The target is a universal stress protein UspA-like protein from Salinarchaeum, possibly a single domain of it: MSYLVPFDDSPLSRTALRRAGEFGRVMDERVVALVVVPPSTDYAREKGWIDPGEPYDADRIERGLRAAAREIAPDAEVRVETTEETDYRASMTTDVVRRIRQVAGDLEASVLFIGTANAGSVVTPVASVGSPVSDDPQYDVHLVRHADEDLAD

The starting minibinder is: MEEEIKRLYDELLEKMREAKRNGKSKREIHRIYLAFQREFQKEYPYYDSARHFNFADMMRKIQ

Computed backbone of the complex, before any changes:
């Protein structure tokens, strides 16, 4: 079992990763920081991973995000995933959320630590069967709504 | 409002202590905390629940 932390280096995601590291030590749980890097320059710019005018470089982005995650939680495993290309920008968020849920299932994560004011799509379990017993929650959610002051850059 | 936060803290801590005395697992105790946190965040959205109710600190207190 492990704690899973979707991480994009935002203040809330940094705080979520710190919390998971603190709780993981007390609970003897492995912590996995999950970094999803879709093949999209616009997405990377919106996340602040690259500066305006800077070319998209997936390896450079990945190295930077790994370093940021390890600075916050040195004992955490960092897992980097991508999404498939999409024809429409509106589906990029959906693809990222789907990847997070897939990894949570693959790892049999016990708790997701989510740093967002609105985590509705990630916290809602996906029904896998059409029978009346289909709602089997896969994980618990620790919702981080406030960034620690020293991480609020 | 500070007295209400203190009262809620003491109530949560006692629930966690009781669960431990009754042989509940650390994960079950964590779920008690998470249920409380969800209710606190709904009722007091402008207060930082992790600042007032730090789970790791509280787990150390019930050891």
């Amino acid at each position: 079992m492990s704690y899973l932390v979707p991480f994009d280096d935002s203040p809330l995601s940094r705080t979520a990763l710190r919390r998971a590291g603190e709780f993981g030590r007390v609970m003897d749980e492995r912590v996995v920081a999950l970094v999803v890097v879709p093949p999209s320059t616009d997405y990377a710019r919106e996340k602040g991973w690259i500066d305006p005018g800077e070319p998209y470089d997936a390896d450079r982005i990945e190295r930077g995000l790994r370093a940021a995650a390890r600075e916050i939680a040195p004992d955490a495993e960092v897992r980097v995933e991508t999404t498939e290309e999409t024809d429409y920008r509106a589906s990029m968020t959906t693809d990222v959320v789907r990847r997070i849920r897939q990894v949570a299932g693959d790892l049999e994560a016990s708790v997701l630590f989510i740093g967002t004011a609105n985590a509705g799509s990630v916290v809602t379990p996906v029904a896998s069967v059409g029978s009346p017993v289909s709602d089997d929650p896969q994980y618990d959610v620790h919702l981080v709504r406030h960034a620690d002051e020293d991480l609020a850059d | 409002m500070e007295e209400e936060i203190k009262r809620l803290y003491d109530e949560l801590l006692e629930k966690m202590r009781e669960a431990k005395r009754n042989g509940k697992s650390k994960r079950e105790i964590h779920r008690i905390y998470l249920a409380f946190q969800r209710e606190f965040q709904k009722e007091y959205p402008y207060y930082d629940s992790a600042r007032h109710f730090n789970f790791a600190d509280m787990m150390r207190k019930i050891q």

The site spans a target helix bearing Arg19, Glu22, Phe23, Val26 and Met27, strand residues Tyr3, Val111 and Asp140 to Val144, and neighboring loops that include Arg145 and His146. The binder meets it with its second and third helices and the loop between them. No binder here was made or assayed, and all structures and binding effects are computed predictions.

## Round 1: Tyr46→Phe

Binder loop residue Tyr46 only grazes target His146. Relative to the starting design, Tyr46→Phe seems in the model to leave complex formation unaffected. Phe46 is equally peripheral, suggesting that the hydroxyl contributes little. The start remains the working design.

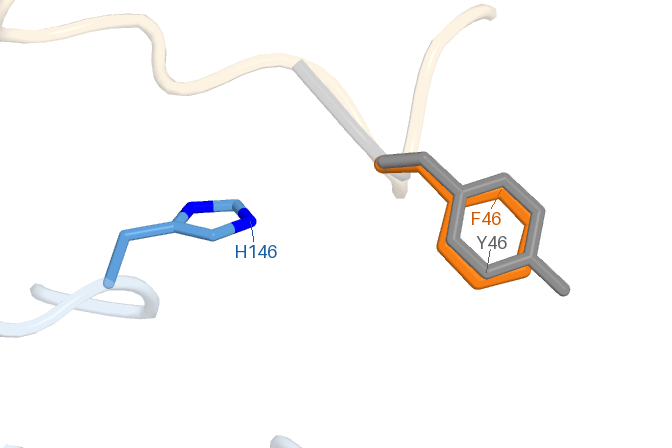
Tyr46→Phe beside target His146, with the old side chain in gray, the new one in orange and target residues in blue. Throughout, dashed lines are the polar contacts of just the one model drawn; the text follows the consensus of the predictions, so the two can differ.

## Round 2: Ala50→Pro

Ala50, in the same binder loop, lightly touches target Arg19. Following Ala50→Pro, the binder is predicted to bind less tightly. Proline brushes Arg19 and His142 without engaging either, and its ring may constrain the loop unfavorably. Alanine is kept.

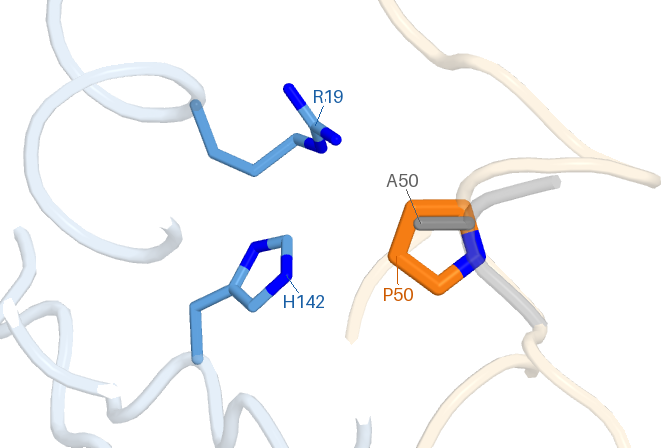
Ala50→Pro with target Arg19 and His142.

## Round 3: Leu34→Gln

Leu34, on binder helix 2, packs against target Asp140 and His142. Taken on its own, Leu34→Gln appears to disfavor predicted binding. No reliable pose emerges, so the new contacts are unknown, but a flexible amide may be a poor substitute for leucine's nonpolar surface. Leucine stays.

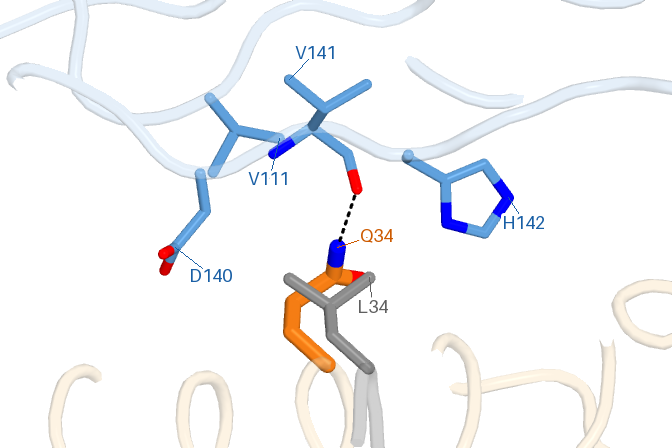
Leu34→Gln with target Val111, Asp140, Val141 and His142.

## Round 4: Met59→Phe and Arg60→Lys

On binder helix 3, Met59 rests against target Val26, which Arg60 only skims. Carrying both mutations, the modelled complex appears about as stable as the working design. Phe59 reaches Val26 and Met27, Lys60 packs on Val26, and binder Lys26 moves its hydrogen bond from the backbone of Val26 to that of Met27. The extra contact brings no evident gain, and the pair is dropped.

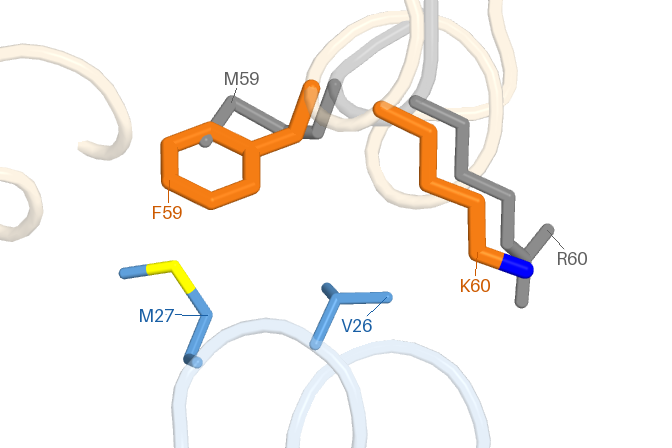
Met59→Phe and Arg60→Lys with target Val26 and Met27.

## Round 5: Leu34→Glu and Gln41→Met

Binder Leu34 lies against target Asp140 and His142, while Gln41, further along helix 2, hydrogen-bonds to the Leu143 backbone and packs on Arg145. Per the model, the two mutations together probably lower affinity. Glu34 hydrogen-bonds to His142, and Met41 only packs against Leu143 and Arg145. Hydrogen bonds from binder Gln37 to His142 and Pro45 to His146 also disappear. These losses, or placing an acid near Asp140, could be responsible. Neither mutation is retained.

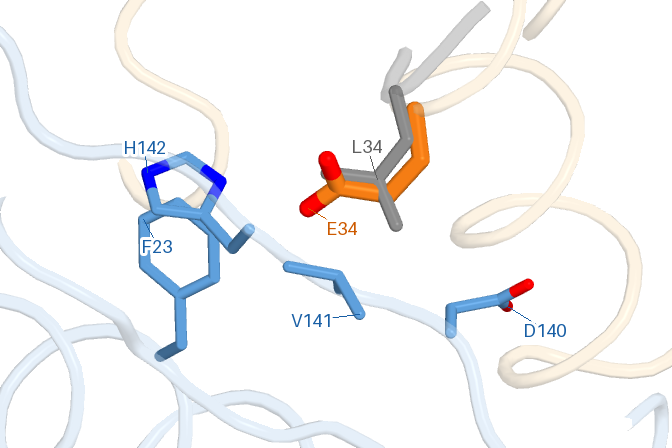
Leu34→Glu with target Phe23, Asp140, Val141 and His142.

## Round 6: Tyr47→Trp

Binder loop residue Tyr47 makes marginal contact with target His146. Compared with the working design, Tyr47→Trp seems to leave predicted complex formation unchanged. Trp47 hydrogen-bonds to His146 through its backbone, which needs no indole ring, and binder Arg51 gains a salt bridge to target Glu149, without apparent benefit. Tyrosine is kept.

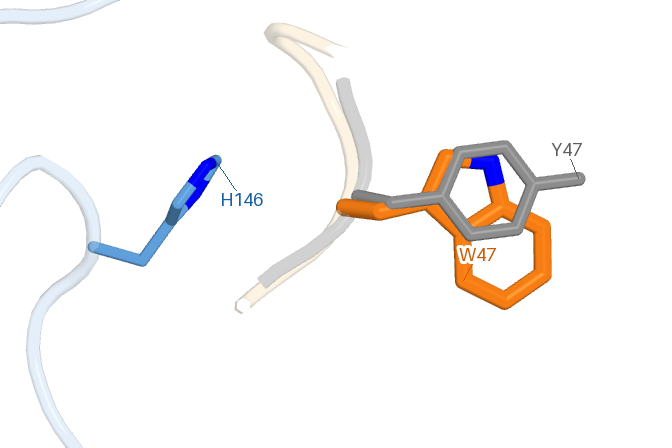
Tyr47→Trp beside target His146.

## Round 7: Arg27→Asn

Arg27, on binder helix 2, packs against target Ser110. After Arg27→Asn, the binder is expected to bind about as tightly as the working design. Asn27 only brushes Met1, Met27 and Glu29, while binder Leu34 gains contact with Val111 and Gln37 packs on His142. The long basic side chain looks dispensable, but the mutation is not adopted.

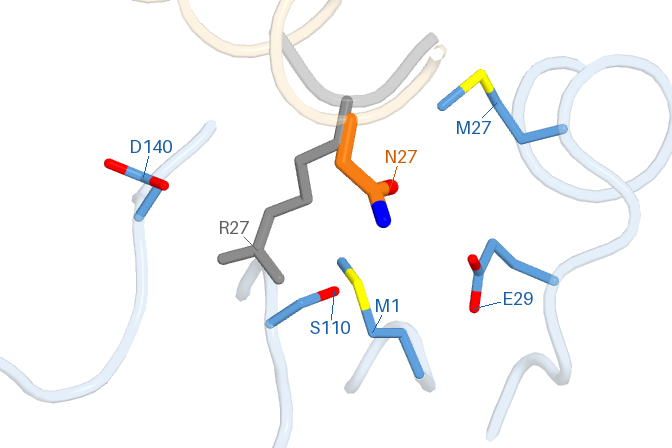
Arg27→Asn with target Met1, Met27, Glu29, Ser110 and Asp140.

## Round 8: Ala56→Pro

Ala56, early in binder helix 3, packs against target Phe23. On its own, Ala56→Pro appears to favor binding in the model. Pro56 covers both Glu22 and Phe23. On helix 2, binder His30 and Tyr33 now also reach Phe23, and His30 meets Val111. Proline is often tolerated near the start of a helix, and here it may help both helices close around the target's aromatic ring. This becomes the working design.

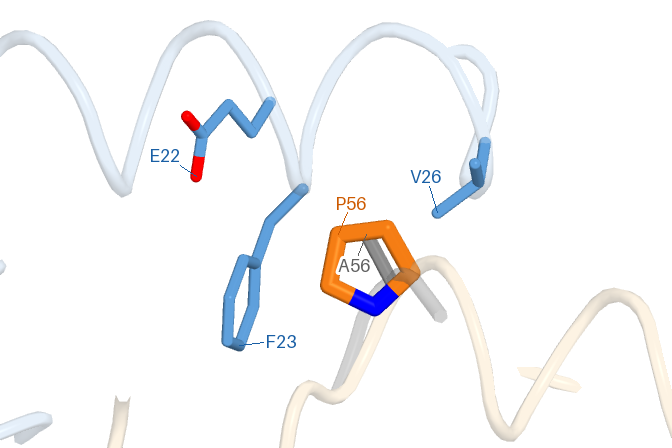
Ala56→Pro with target Glu22, Phe23 and Val26.

## Round 9: Leu34→Ser

Binder Leu34 still packs against target Asp140 and His142. With Leu34→Ser, the predicted complex appears much less stable than the working design. Ser34 holds no lasting contact, and a new hydrogen bond from binder Gln37 to the Leu143 backbone does not compensate. Together with the glutamine and glutamate variants, this suggests that the position needs nonpolar bulk. Leucine stays.

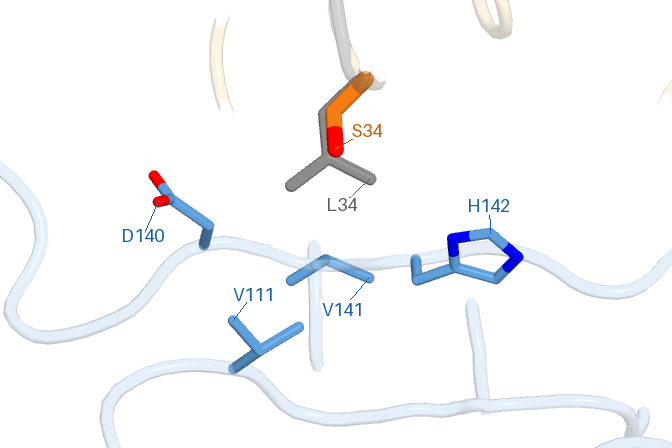
Leu34→Ser with target Val111, Asp140, Val141 and His142.

## Round 10: Tyr47→Phe and Phe55→Tyr

In the working design, the backbone of binder Tyr47 hydrogen-bonds to target His146, and Phe55 on helix 3 packs against Phe23 and Met27. According to the model, the pair probably lowers affinity sharply. Phe47 only grazes His146. Tyr55 keeps its neighbors, but binder Lys26 loses its bond to the Val26 backbone, and His30 loses its bond to Tyr3 and its contact with Met27. A hydroxyl in this nonpolar patch could be disruptive, although the two mutations cannot be separated. Both are discarded.

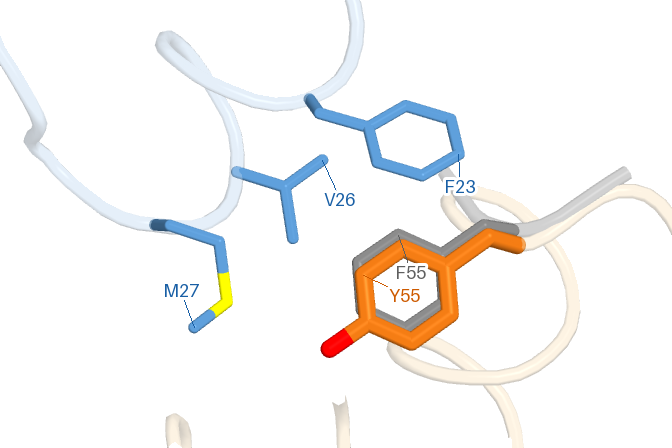
Phe55→Tyr with target Phe23, Val26 and Met27.

## Round 11: Ala50→Asp

Binder Ala50 sits just within reach of target Arg19. Relative to the working design, Ala50→Asp seems to strongly favor complex formation in the model. Asp50 packs against Arg19 and hydrogen-bonds to His142, linking the target's helix and strand. A carboxylate plausibly suits these positively charged and polar neighbors in a way that neither alanine nor proline can. The mutation joins Pro56 in the working design.

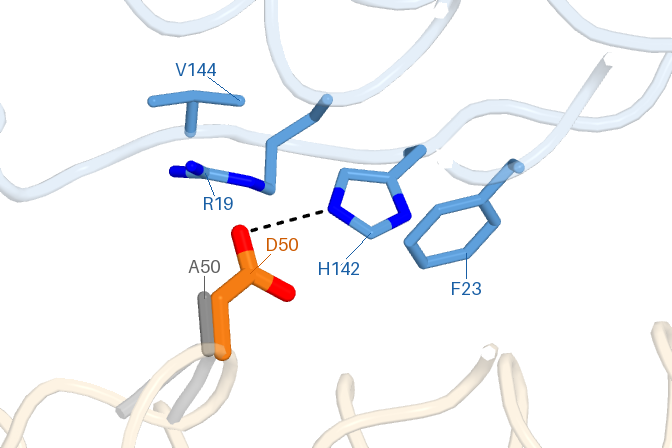
Ala50→Asp with target Arg19, Phe23, His142 and Val144.

## Round 12: Arg51→Lys

Binder loop residue Arg51 has no persistent target contact. Following Arg51→Lys, predicted binding is about as tight as before. Lys51 preserves the charge and likewise stays unengaged, and binder Arg27 loses a contact with target Met1 at no evident cost. Arginine is kept.

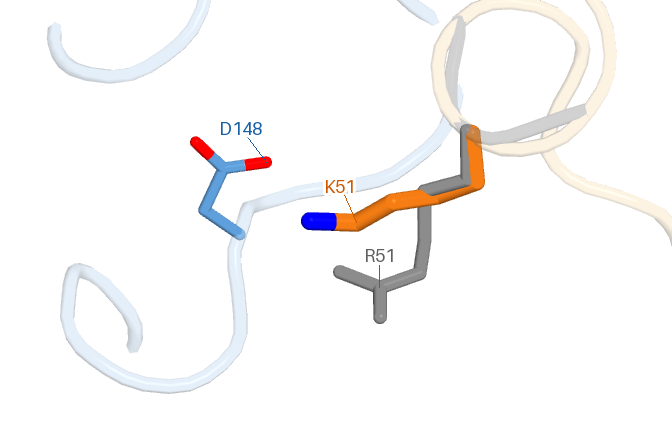
Arg51→Lys with target Asp148.

## Round 13: His30→Leu and Gln37→Ser

On binder helix 2, His30 hydrogen-bonds to target Tyr3 and packs against Tyr3, Phe23, Met27 and Val111, while Gln37 packs on and hydrogen-bonds to His142. Taken together, the mutations appear to favor predicted binding. Leu30 packs only on Phe23 and Met27, and Ser37 scarcely reaches His142, so the shrinking contacts do not readily explain the gain. Leucine may suit the nonpolar patch better, or serine may leave His142 freer for binder Asp50. Neither mutation can be credited alone, and both enter the working design.

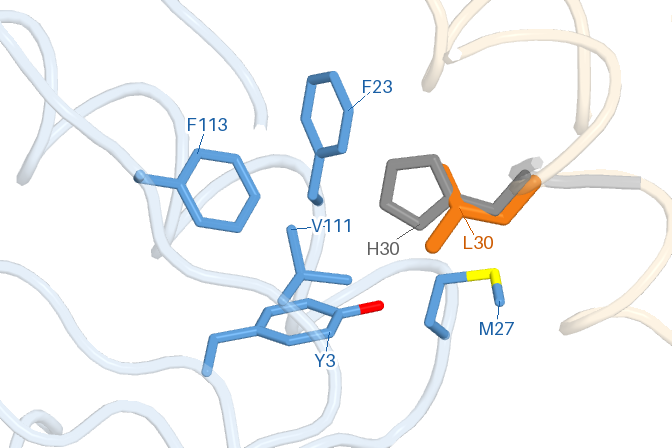
His30→Leu with target Tyr3, Phe23, Met27, Val111 and Phe113.

## Round 14: Lys26→Tyr

Lys26, on binder helix 2, hydrogen-bonds to the backbone of target Val26 and packs against Met27. Carrying Lys26→Tyr, the modelled complex appears far less stable than the working design. The binder takes a different pose, in which Tyr26 merely packs on Val26. Lysine's flexible chain and terminal amine probably help position the binder at this end of the target helix. Lysine stays.

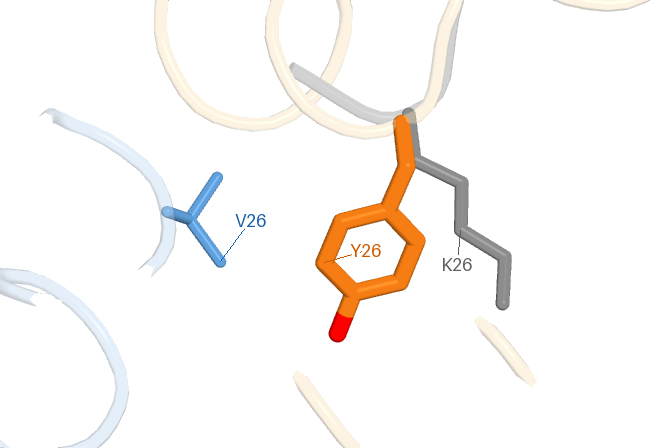
Lys26→Tyr with target Val26, the old binder superimposed on the new pose.

## Round 15: Tyr47→Arg

Binder Tyr47 engages target His146 through a backbone hydrogen bond. Per the model, Tyr47→Arg probably does not alter affinity. Arg47 keeps that bond, binder Asp48 gains a salt bridge to Arg19, and Leu34 loses contact with Val111. As with tryptophan, the backbone seems to matter more than the side chain. Tyrosine is kept.

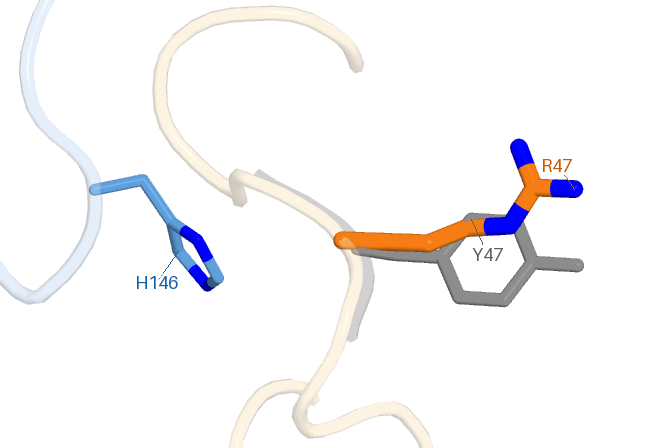
Tyr47→Arg beside target His146.

## Round 16: Ala35→Lys

Ala35, on binder helix 2, makes no sustained target contact. Against the working design, Ala35→Lys seems to leave computed complex formation unaffected. Lys35 also stays clear of the target, which may explain the tolerance, although binder Arg38 gains a hydrogen bond to the Val141 backbone. The mutation is not adopted.

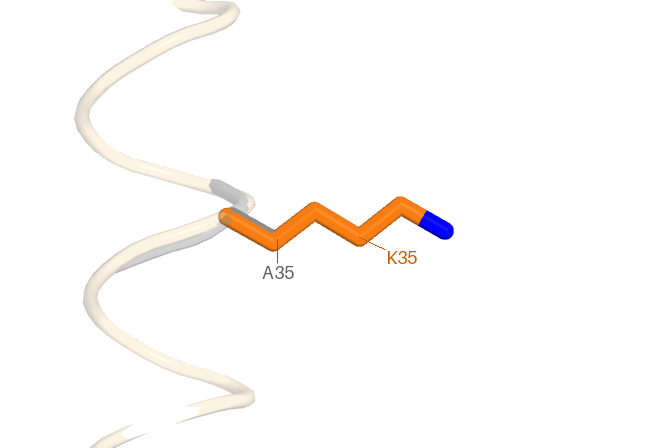
Ala35→Lys, with no target residue near enough to be drawn.

## The final design

The best design overall is that of round 13, carrying His30→Leu, Gln37→Ser, Ala50→Asp and Ala56→Pro. Its interface is modelled with confidence, and it is predicted to bind far better than the start.

Its sequence is: MEEEIKRLYDELLEKMREAKRNGKSKREILRIYLAFSREFQKEYPYYDSDRHFNFPDMMRKIQ

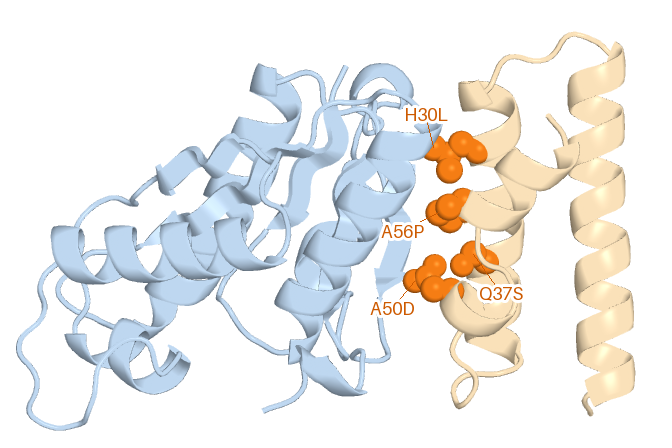
The final complex, with the target in pale blue, the binder in pale orange and side chains that differ from the start as orange spheres.

The predictions favor a nonpolar cluster over target Phe23, Val26 and Met27, supplied by binder Leu30, Tyr33, Phe55, Pro56 and Met59. Proline is preferred to alanine at 56, whereas Leu30 is supported only in combination with Ser37. Beside this cluster, position 34 calls for a hydrophobic side chain such as leucine against target Val111, Asp140 and His142.

Among polar contacts, the predictions favor aspartate at binder position 50, between target Arg19 and His142, and lysine at 26, bonding to the Val26 backbone. The final model also retains binder Arg31 paired with Asp140, Gln41 bonded to Leu143 and Arg145, and the backbone of Pro45 and Tyr47 bonded to His146. Binder positions 27, 35, 46 and 51 tolerate the substitutions tried, and 47 accepts tryptophan or arginine.

The predictions argue against small or polar residues at binder position 34, proline at 50, tyrosine at 26, and the combination of Phe47 with Tyr55. Added peripheral contacts, even salt bridges, do not by themselves improve predicted binding.